# Antibody mutations at a mixed polar and nonpolar site on a heavy metal-binding protein

The site on this bacterial heavy metal-binding protein posed a problem of mixed chemistry. Across its strands, helix and loops, small hydrophobic side chains lay among long charged ones. An antibody Fv had to cover the nonpolar surface while replacing the hydrogen bonds that nearby polar groups would otherwise make with water. All structures and binding effects described here were computed, not measured.

Target sequence: MITLNVVGMTCNHCVHSVTTALQAVAGVENVSVNLQDGRARVDGKADPQALVRAVEGEGYKAKVLESR

Starting Fv: VH: EVQLVESGGGLVQPGGSLRLSCAASGFTSDNSFVHWVRQAPGKGLEWVASIFLLVDTTSYADSVKGRFTISADTSKNTAYLQMNSLRAEDTAVYYCAREPDSSDSDPDLDFAMAYWGQGTLVTVSS VL: DIQMTQSPSSLSASVGDRVTITCRASQSIRKFLAWYQQKPGKAPKLLIYSASSLQSGVPSRFSGSRSGTDFTLTISSLQPEDFATYYCQQYASIIETFGQGTKVEIK

Predicted structure:
Amino acid sequence: MITLNVVGMTCNHCVHSVTTALQAVAGVENVSVNLQDGRARVDGKADPQALVRAVEGEGYKAKVLESR
Amino acid sequence: EVQLVESGGGLVQPGGSLRLSCAASGFTSDNSFVHWVRQAPGKGLEWVASIFLLVDTTSYADSVKGRFTISADTSKNTAYLQMNSLRAEDTAVYYCAREPDSSDSDPDLDFAMAYWGQGTLVTVSS
Amino acid sequence: DIQMTQSPSSLSASVGDRVTITCRASQSIRKFLAWYQQKPGKAPKLLIYSASSLQSGVPSRFSGSRSGTDFTLTISSLQPEDFATYYCQQYASIIETFGQGTKVEIK
């Protein structure tokens, strides 16, 4: 599981846009985006850099938190 | 210990170019933005440009787009600001700033400019 | 761009006074606001991040708060070393913006 710290989401529409963009990345199995803590939790074997670029493509900032 | 050291400032004529460097030490990952922030004499802080080291994505203030280019060489822990077509209004102290590594203790600090260099002066004058 | 309107531009206060500085964002930035202190001839120093979180090594007399798009930096009992200029900064957007600064002068 990869966790991203996402900044710039202000509403549930933003959450939906980020969720959809992350779901489209190769190797993604499951995505959970939480508006309150700004965390996107991504299951699967996706490239962390591709996940960051997907979030940036929606106009938000993202960093990779330490994966488990 | 974390350090940022800017260099490359100096006196240049309008229309000229300078390249600033920001040498970093004490950082262990590329999961961070590097920012350039400038301050004209007697004025406030103005963000100039940022690069996200992990994915090499860049952003610029409107006042510098097309004239300035931010880049980084992560093997040397150094970011650069190439400044072209310089104008008198570009005269300022230029700071580099950076967030902590994302693996540090508080993710809420991830995007705050916690570390700053001491600045390098750029003077654009005839 | 997200505009940060900071007030006042300057203030004078006595040692021991409670000082309040405000910033207003032109749109929602949620908690993604930082406060910096800058002394003459020095780089800015991060005081507060995430609207209300105190950076390590910063005295507890500094605090931050948020109400909607209004943000406040409070110094509960002003000390002589608090003479400085203070800036708010939003980091919710890839376009970073600072308030214009508040100069705090000690009487």

Numbering runs sequentially along each chain, without an antibody numbering scheme. Binder residues carry a VH or VL label, and unlabelled residues belong to the target. The starting Fv served as the first running best.

## VH V55F + VH P107R

The predicted verdict on VH V55F + VH P107R was weaker binding. VH Val55, in CDR-H2, had rested against Gln49, Val52 and Arg53 of the target helix. Phenylalanine kept Gln49 and Val52 and reached Pro48 and Val64, but left Arg53. In CDR-H3, the backbone of VH Pro107 had hydrogen-bonded to Asn5, whereas arginine found no lasting partner. Either mutation could have caused the decline, and neither was kept.

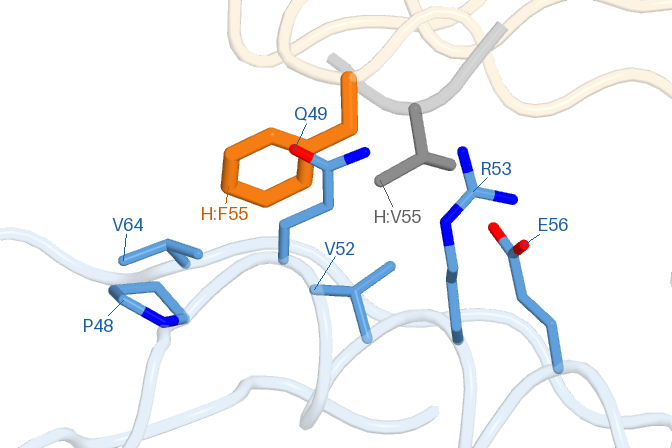
VH V55F is shown with the old side chain in gray, the new one in orange, and target Pro48, Gln49, Val52, Arg53, Glu56 and Val64 in blue. Each close-up shows one of several predicted models, with close polar atoms joined by dashes; the text counts only contacts that most of the models share.

## VH F111N

Following VH F111N, the target was expected to be bound far more weakly than by the running best. VH Phe111, in CDR-H3, had lain across Asn5, Val7, Lys61, Ala62 and Lys63 on the target strands. The asparagine mutant could not be placed reliably, so its contacts were unknown. A small amide probably could not replace a ring covering valine, alanine and the hydrocarbon stems of lysines. Phenylalanine stayed.

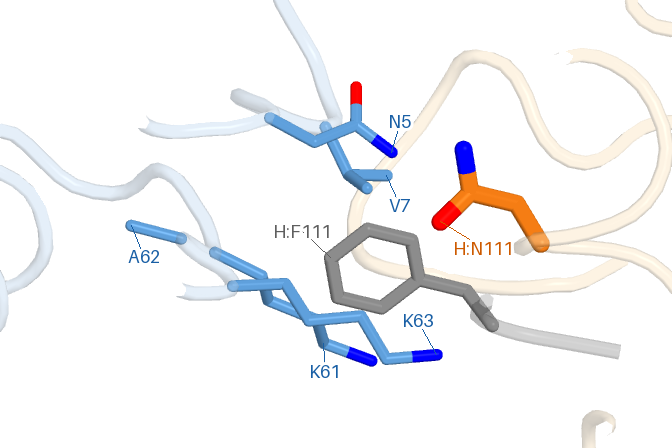
VH F111N is shown with target Asn5, Val7, Lys61, Ala62 and Lys63.

## VH D110Y + VL Y91Q

According to the structural model, VH D110Y + VL Y91Q decreased binding. VH Asp110 had hydrogen-bonded to Asn5 and, through its backbone, to Lys63. Tyrosine retained the backbone bond and leaned on Lys63 and Leu65, but gave up Asn5. In CDR-L3, VL Tyr91 had offered a backbone hydrogen bond to Lys61, while glutamine only grazed Val7 and Lys61. The added packing apparently did not offset the losses, and the pair was dropped.

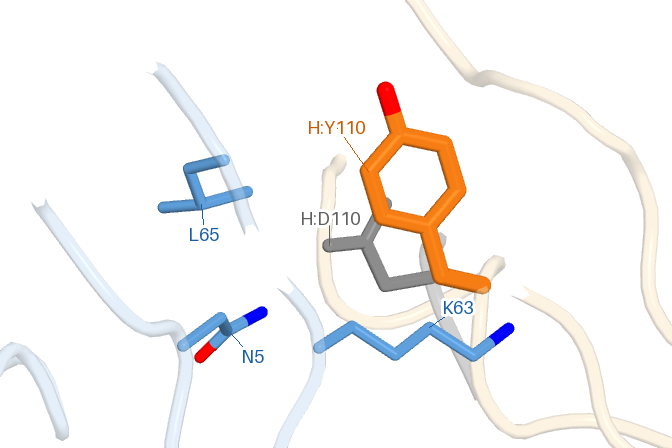
VH D110Y is shown with target Asn5, Lys63 and Leu65.

## VH V55Y

The VH V55Y mutant was predicted to bind much less tightly than the running best. Tyrosine contacted Pro48, Gln49 and Val52, and valine's packing against Arg53 gave way to a hydrogen bond from the binder backbone. As a lone mutation, it suggested that a bulky ring fitted poorly against the helix, even with new contacts. Valine remained.

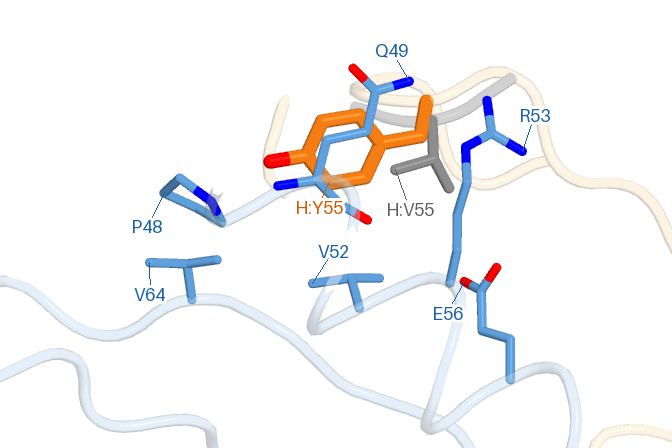
VH V55Y is shown with target Pro48, Gln49, Val52, Arg53, Glu56 and Val64.

## VH S102D

For VH S102D, the computed verdict was essentially steady binding. VH Ser102, in CDR-H3, had only brushed Lys63, Val64 and Leu65, and aspartate made no persistent contact. A charge left in solvent would plausibly matter little. VH Phe52 also lost its contact with Ala62, apparently at little cost. The running best was unchanged.

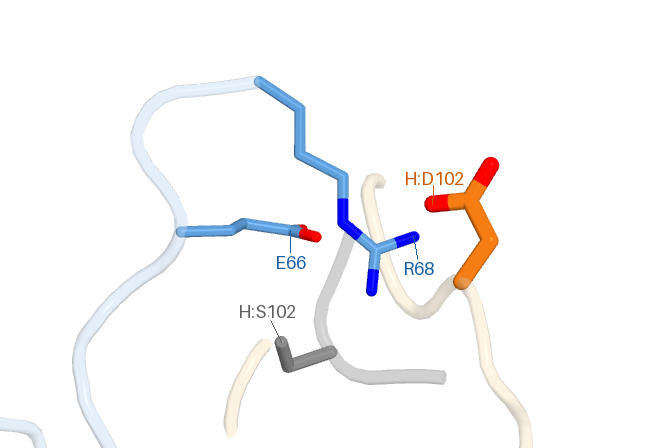
VH S102D is shown near target Glu66 and Arg68, with the old binder laid onto the new pose.

## VH S102L + VH D110E

With VH S102L + VH D110E, the target was expected to be held less well than by the running best. Leucine remained peripheral, skimming Val64 and Leu65. Glutamate preserved aspartate's charge and backbone bond to Lys63, but not its bond to Asn5. The VH Pro107 bond to Asn5 and the VL Ile94 contact with Lys61 also disappeared. The longer acid may have unsettled the loop, although its effect was not isolated. Both mutations were discarded.

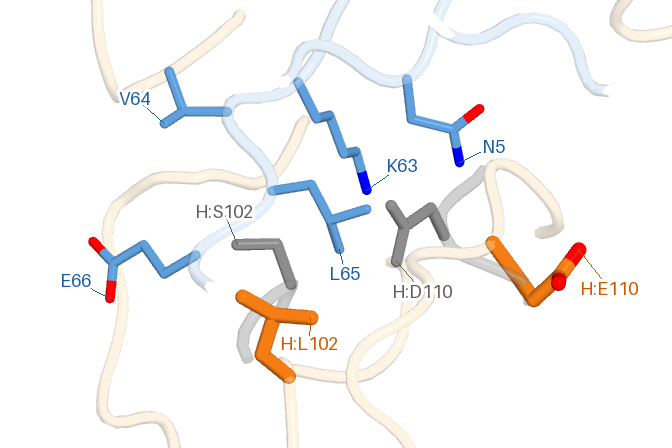
VH D110E and VH S102L are shown with target Asn5, Lys63, Val64, Leu65 and Glu66.

## VH F52L + VL R30K

In the model, VH F52L + VL R30K sharply decreased binding. VH Phe52, in CDR-H2, had touched Val52, Ala62 and Lys63, and leucine kept all but Ala62. VL Arg30, in CDR-L1, had hydrogen-bonded to the backbones of Met9, Leu35 and Gln36 while resting on Thr10 and Leu35. Lysine retained only Met9 and Thr10. Its amine cannot spread hydrogen bonds as widely as a guanidinium group, which may have contributed, as may the loss of the aromatic ring. Neither mutation went forward.

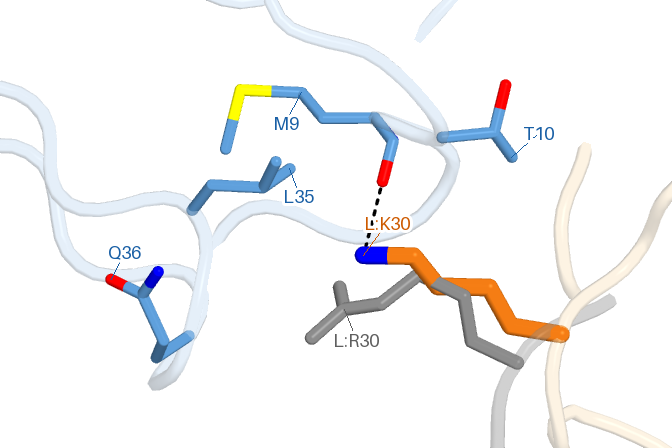
VL R30K is shown with target Met9, Thr10, Leu35 and Gln36.

## VH F111H

The VH F111H mutant bound far less tightly than the running best in the prediction. No dependable pose emerged to compare with phenylalanine's spread from Asn5 to Lys63. Histidine is flat and aromatic but smaller and more polar, so a ring alone appeared insufficient on this patch. The mutation was set aside.

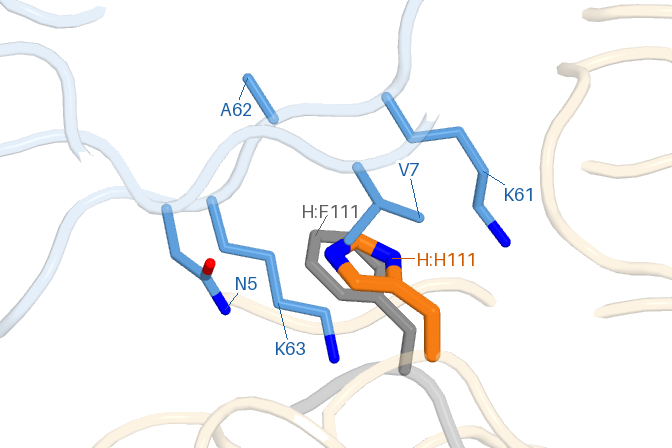
VH F111H is shown with target Asn5, Val7, Lys61, Ala62 and Lys63.

## VH L54V + VL E96L

The modelled verdict on VH L54V + VL E96L was much weaker binding. VH Leu54, in CDR-H2, had sat against Gln49, and VL Glu96, in CDR-L3, had formed a salt bridge with Lys61. The mutant's pose was too uncertain to assign contacts. Depriving an enclosed lysine of its countercharge was a plausible cause, but the shorter VH side chain could not be excluded. Both original residues stayed.

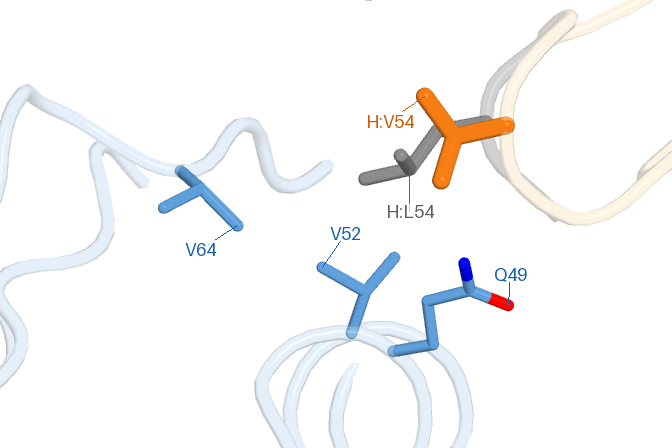
VH L54V is shown near target Gln49, Val52 and Val64, with the mutant laid onto the earlier design's pose.

## VH F111L + VL S93M

After VH F111L + VL S93M, predicted binding fell far below that of the running best. Of phenylalanine's strand contacts, leucine held only Val7. In CDR-L3, methionine settled against Gly59 and Tyr60, but the backbone bond from VL Ser93 to Lys61 was lost. Leucine's reduced coverage suggested that VH position 111 needed breadth as well as hydrophobicity, though the mutations shared the result. The pair was not retained.

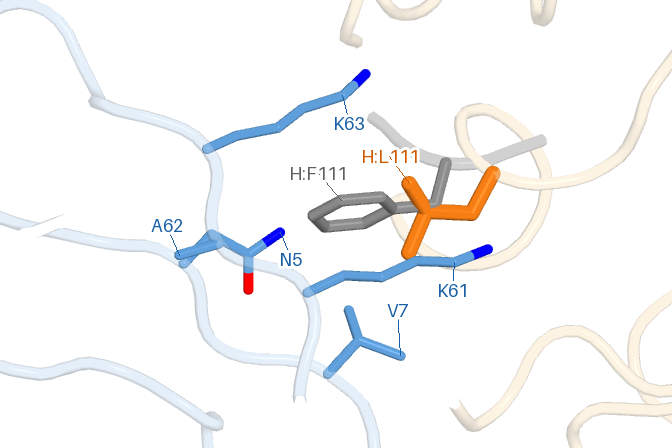
VH F111L is shown with target Asn5, Val7, Lys61, Ala62 and Lys63.

## VH V55L + VH P107V

The structural model indicated that VH V55L + VH P107V greatly decreased binding. Leucine still touched Gln49, Val52 and Arg53, and the new valine preserved the backbone bond to Asn5. Elsewhere, VH Asp104 gained a salt bridge with Arg68, while losses included VH Thr57 packing against Glu56 and the VL Arg30 bond to Gln36. These modest shifts did not explain so large a decline. The running best stood.

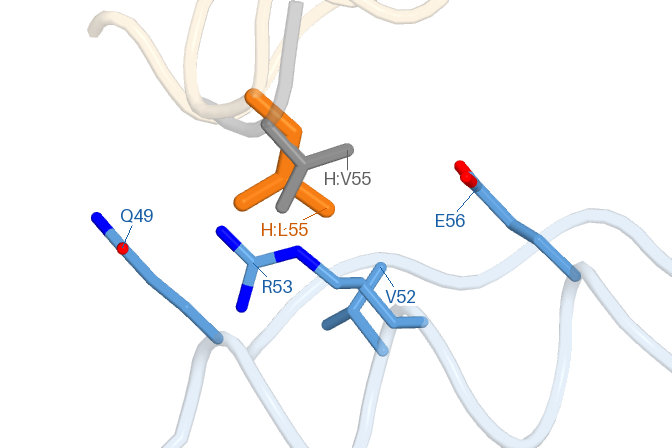
VH V55L is shown with target Gln49, Val52, Arg53 and Glu56.

## VH L54R + VH P107S

The VH L54R + VH P107S mutant was computed to bind less tightly than the running best. Arginine left leucine's place beside Gln49 to contact Val64 and form a salt bridge with Glu66. Serine lost proline's backbone bond to Asn5, and VH Val55 slipped off Arg53. An exposed salt bridge competes with water and may have returned too little to cover these losses. Neither mutation was adopted.

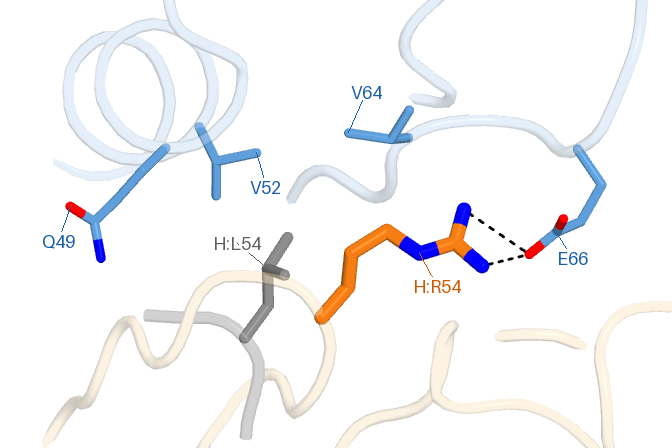
VH L54R is shown with target Gln49, Val52, Val64 and Glu66.

## VH E99N + VH F111Q

For VH E99N + VH F111Q, the prediction was a large loss of binding. VH Glu99, in CDR-H3, had formed a salt bridge with Lys63, which also lay against VH Phe111. Neutral amides replaced both the charge and the ring, and no trustworthy pose resulted. Since polar replacements of the ring had been damaging on their own, the acid's contribution remained unresolved. The pair was dropped.

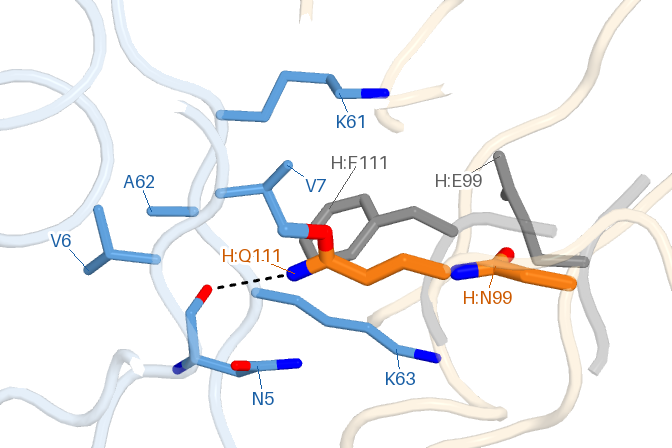
VH F111Q and VH E99N are shown with target Asn5, Val6, Val7, Lys61, Ala62 and Lys63.

## VH V55T

Following VH V55T, the target was expected to be bound better than by the running best. Threonine gave up valine's contact with Gln49 but kept Val52 and Arg53. It added a backbone hydrogen bond to Arg53, and both packed against and hydrogen-bonded to Glu56. Threonine has nearly valine's branched shape, with a hydroxyl replacing one methyl, so it probably satisfied the acid without crowding the helix. This mutant became the running best.

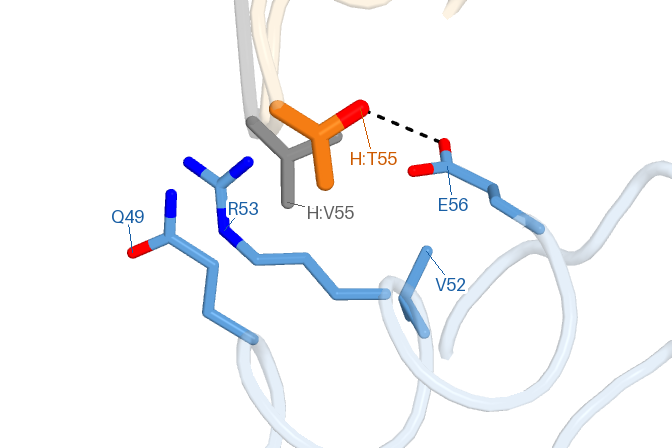
VH V55T is shown with target Gln49, Val52, Arg53 and Glu56.

## VH T55Q + VH D104Y

According to the model, VH T55Q + VH D104Y strongly decreased binding. Glutamine hydrogen-bonded to Gln49 and touched Val52, but abandoned threonine's contacts with Arg53 and Glu56. In CDR-H3, tyrosine reached Leu65 where aspartate had lacked a stable partner. Although unseparated from the tyrosine, the result fitted a need for compactness at VH position 55, with polarity alone being insufficient. The VH V55T mutant remained the running best.

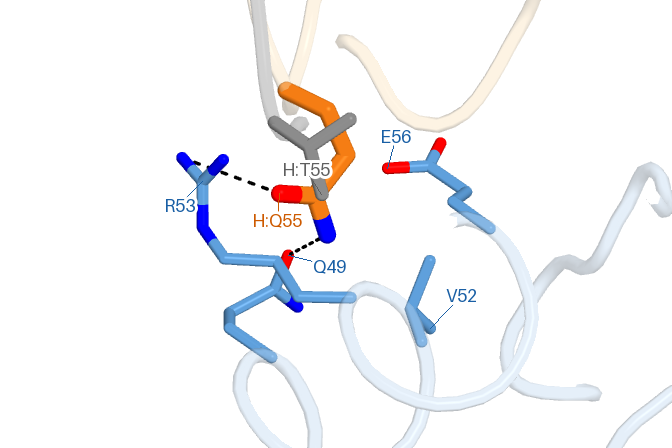
VH T55Q is shown with target Gln49, Val52, Arg53 and Glu56.

## VH D110G + VL A92N

The VH D110G + VL A92N mutant was predicted to bind more tightly than the running best. In that background, VH Asp110 had hydrogen-bonded to Asn5 and rested against Lys63. Glycine replaced those contacts with a backbone bond to Lys63, and VH Phe33 regained packing on that lysine. In CDR-L3, asparagine brushed Thr10 as well as alanine's neighbours, Val7 and Gly8.

Tyrosine, glutamate and glycine at VH position 110 had all lost the Asn5 bond, so that loss alone did not distinguish their outcomes. Glycine may have relieved crowding or spared the burial of a charge, but neither mutation could be credited alone. Both were carried forward.

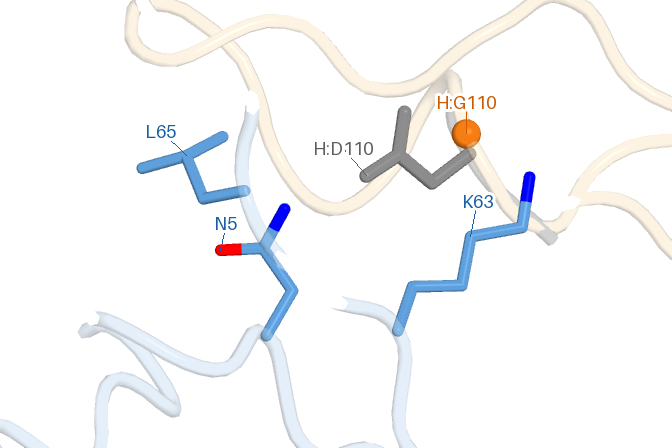
VH D110G is shown with target Asn5, Lys63 and Leu65.

## The resulting Fv

The best design overall carried VH V55T + VH D110G + VL A92N. It was predicted to bind far better than the starting Fv, with a confidently modelled interface.

Final Fv: VH: EVQLVESGGGLVQPGGSLRLSCAASGFTSDNSFVHWVRQAPGKGLEWVASIFLLTDTTSYADSVKGRFTISADTSKNTAYLQMNSLRAEDTAVYYCAREPDSSDSDPDLGFAMAYWGQGTLVTVSS VL: DIQMTQSPSSLSASVGDRVTITCRASQSIRKFLAWYQQKPGKAPKLLIYSASSLQSGVPSRFSGSRSGTDFTLTISSLQPEDFATYYCQQYNSIIETFGQGTKVEIK

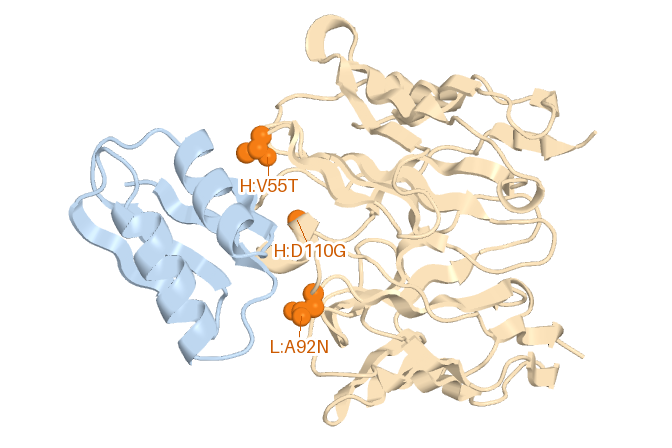
The whole final complex is shown with the target in pale blue, the binder in pale orange and the side chains that differ from the start as orange spheres.

## What the predictions favored at this site

On the strands, the predictions favored a broad, nonpolar ring at VH position 111, covering Val7 and the stretch from Lys61 to Lys63. The best design paired Lys61 with VL Glu96 and Lys63 with VH Glu99, supported by backbone bonds from VL Tyr91, VL Ser93, VH Pro100 and VH Gly110. It also kept VH Phe52 against Val52 and Lys63, and VL Arg30 beside Thr10 and Leu35. The case for these acids, VH Phe52 and VL Arg30 rested on paired mutations, as did that for glycine at VH position 110.

On the helix, the predictions favored a small, branched hydroxyl side chain at VH position 55, which joined VH Thr57 in hydrogen-bonding to Glu56. They disfavored larger residues there, polar or smaller replacements for VH Phe111, and mutants that removed the lysines' acidic partners. New peripheral contacts, even salt bridges, were no reliable sign of better predicted binding.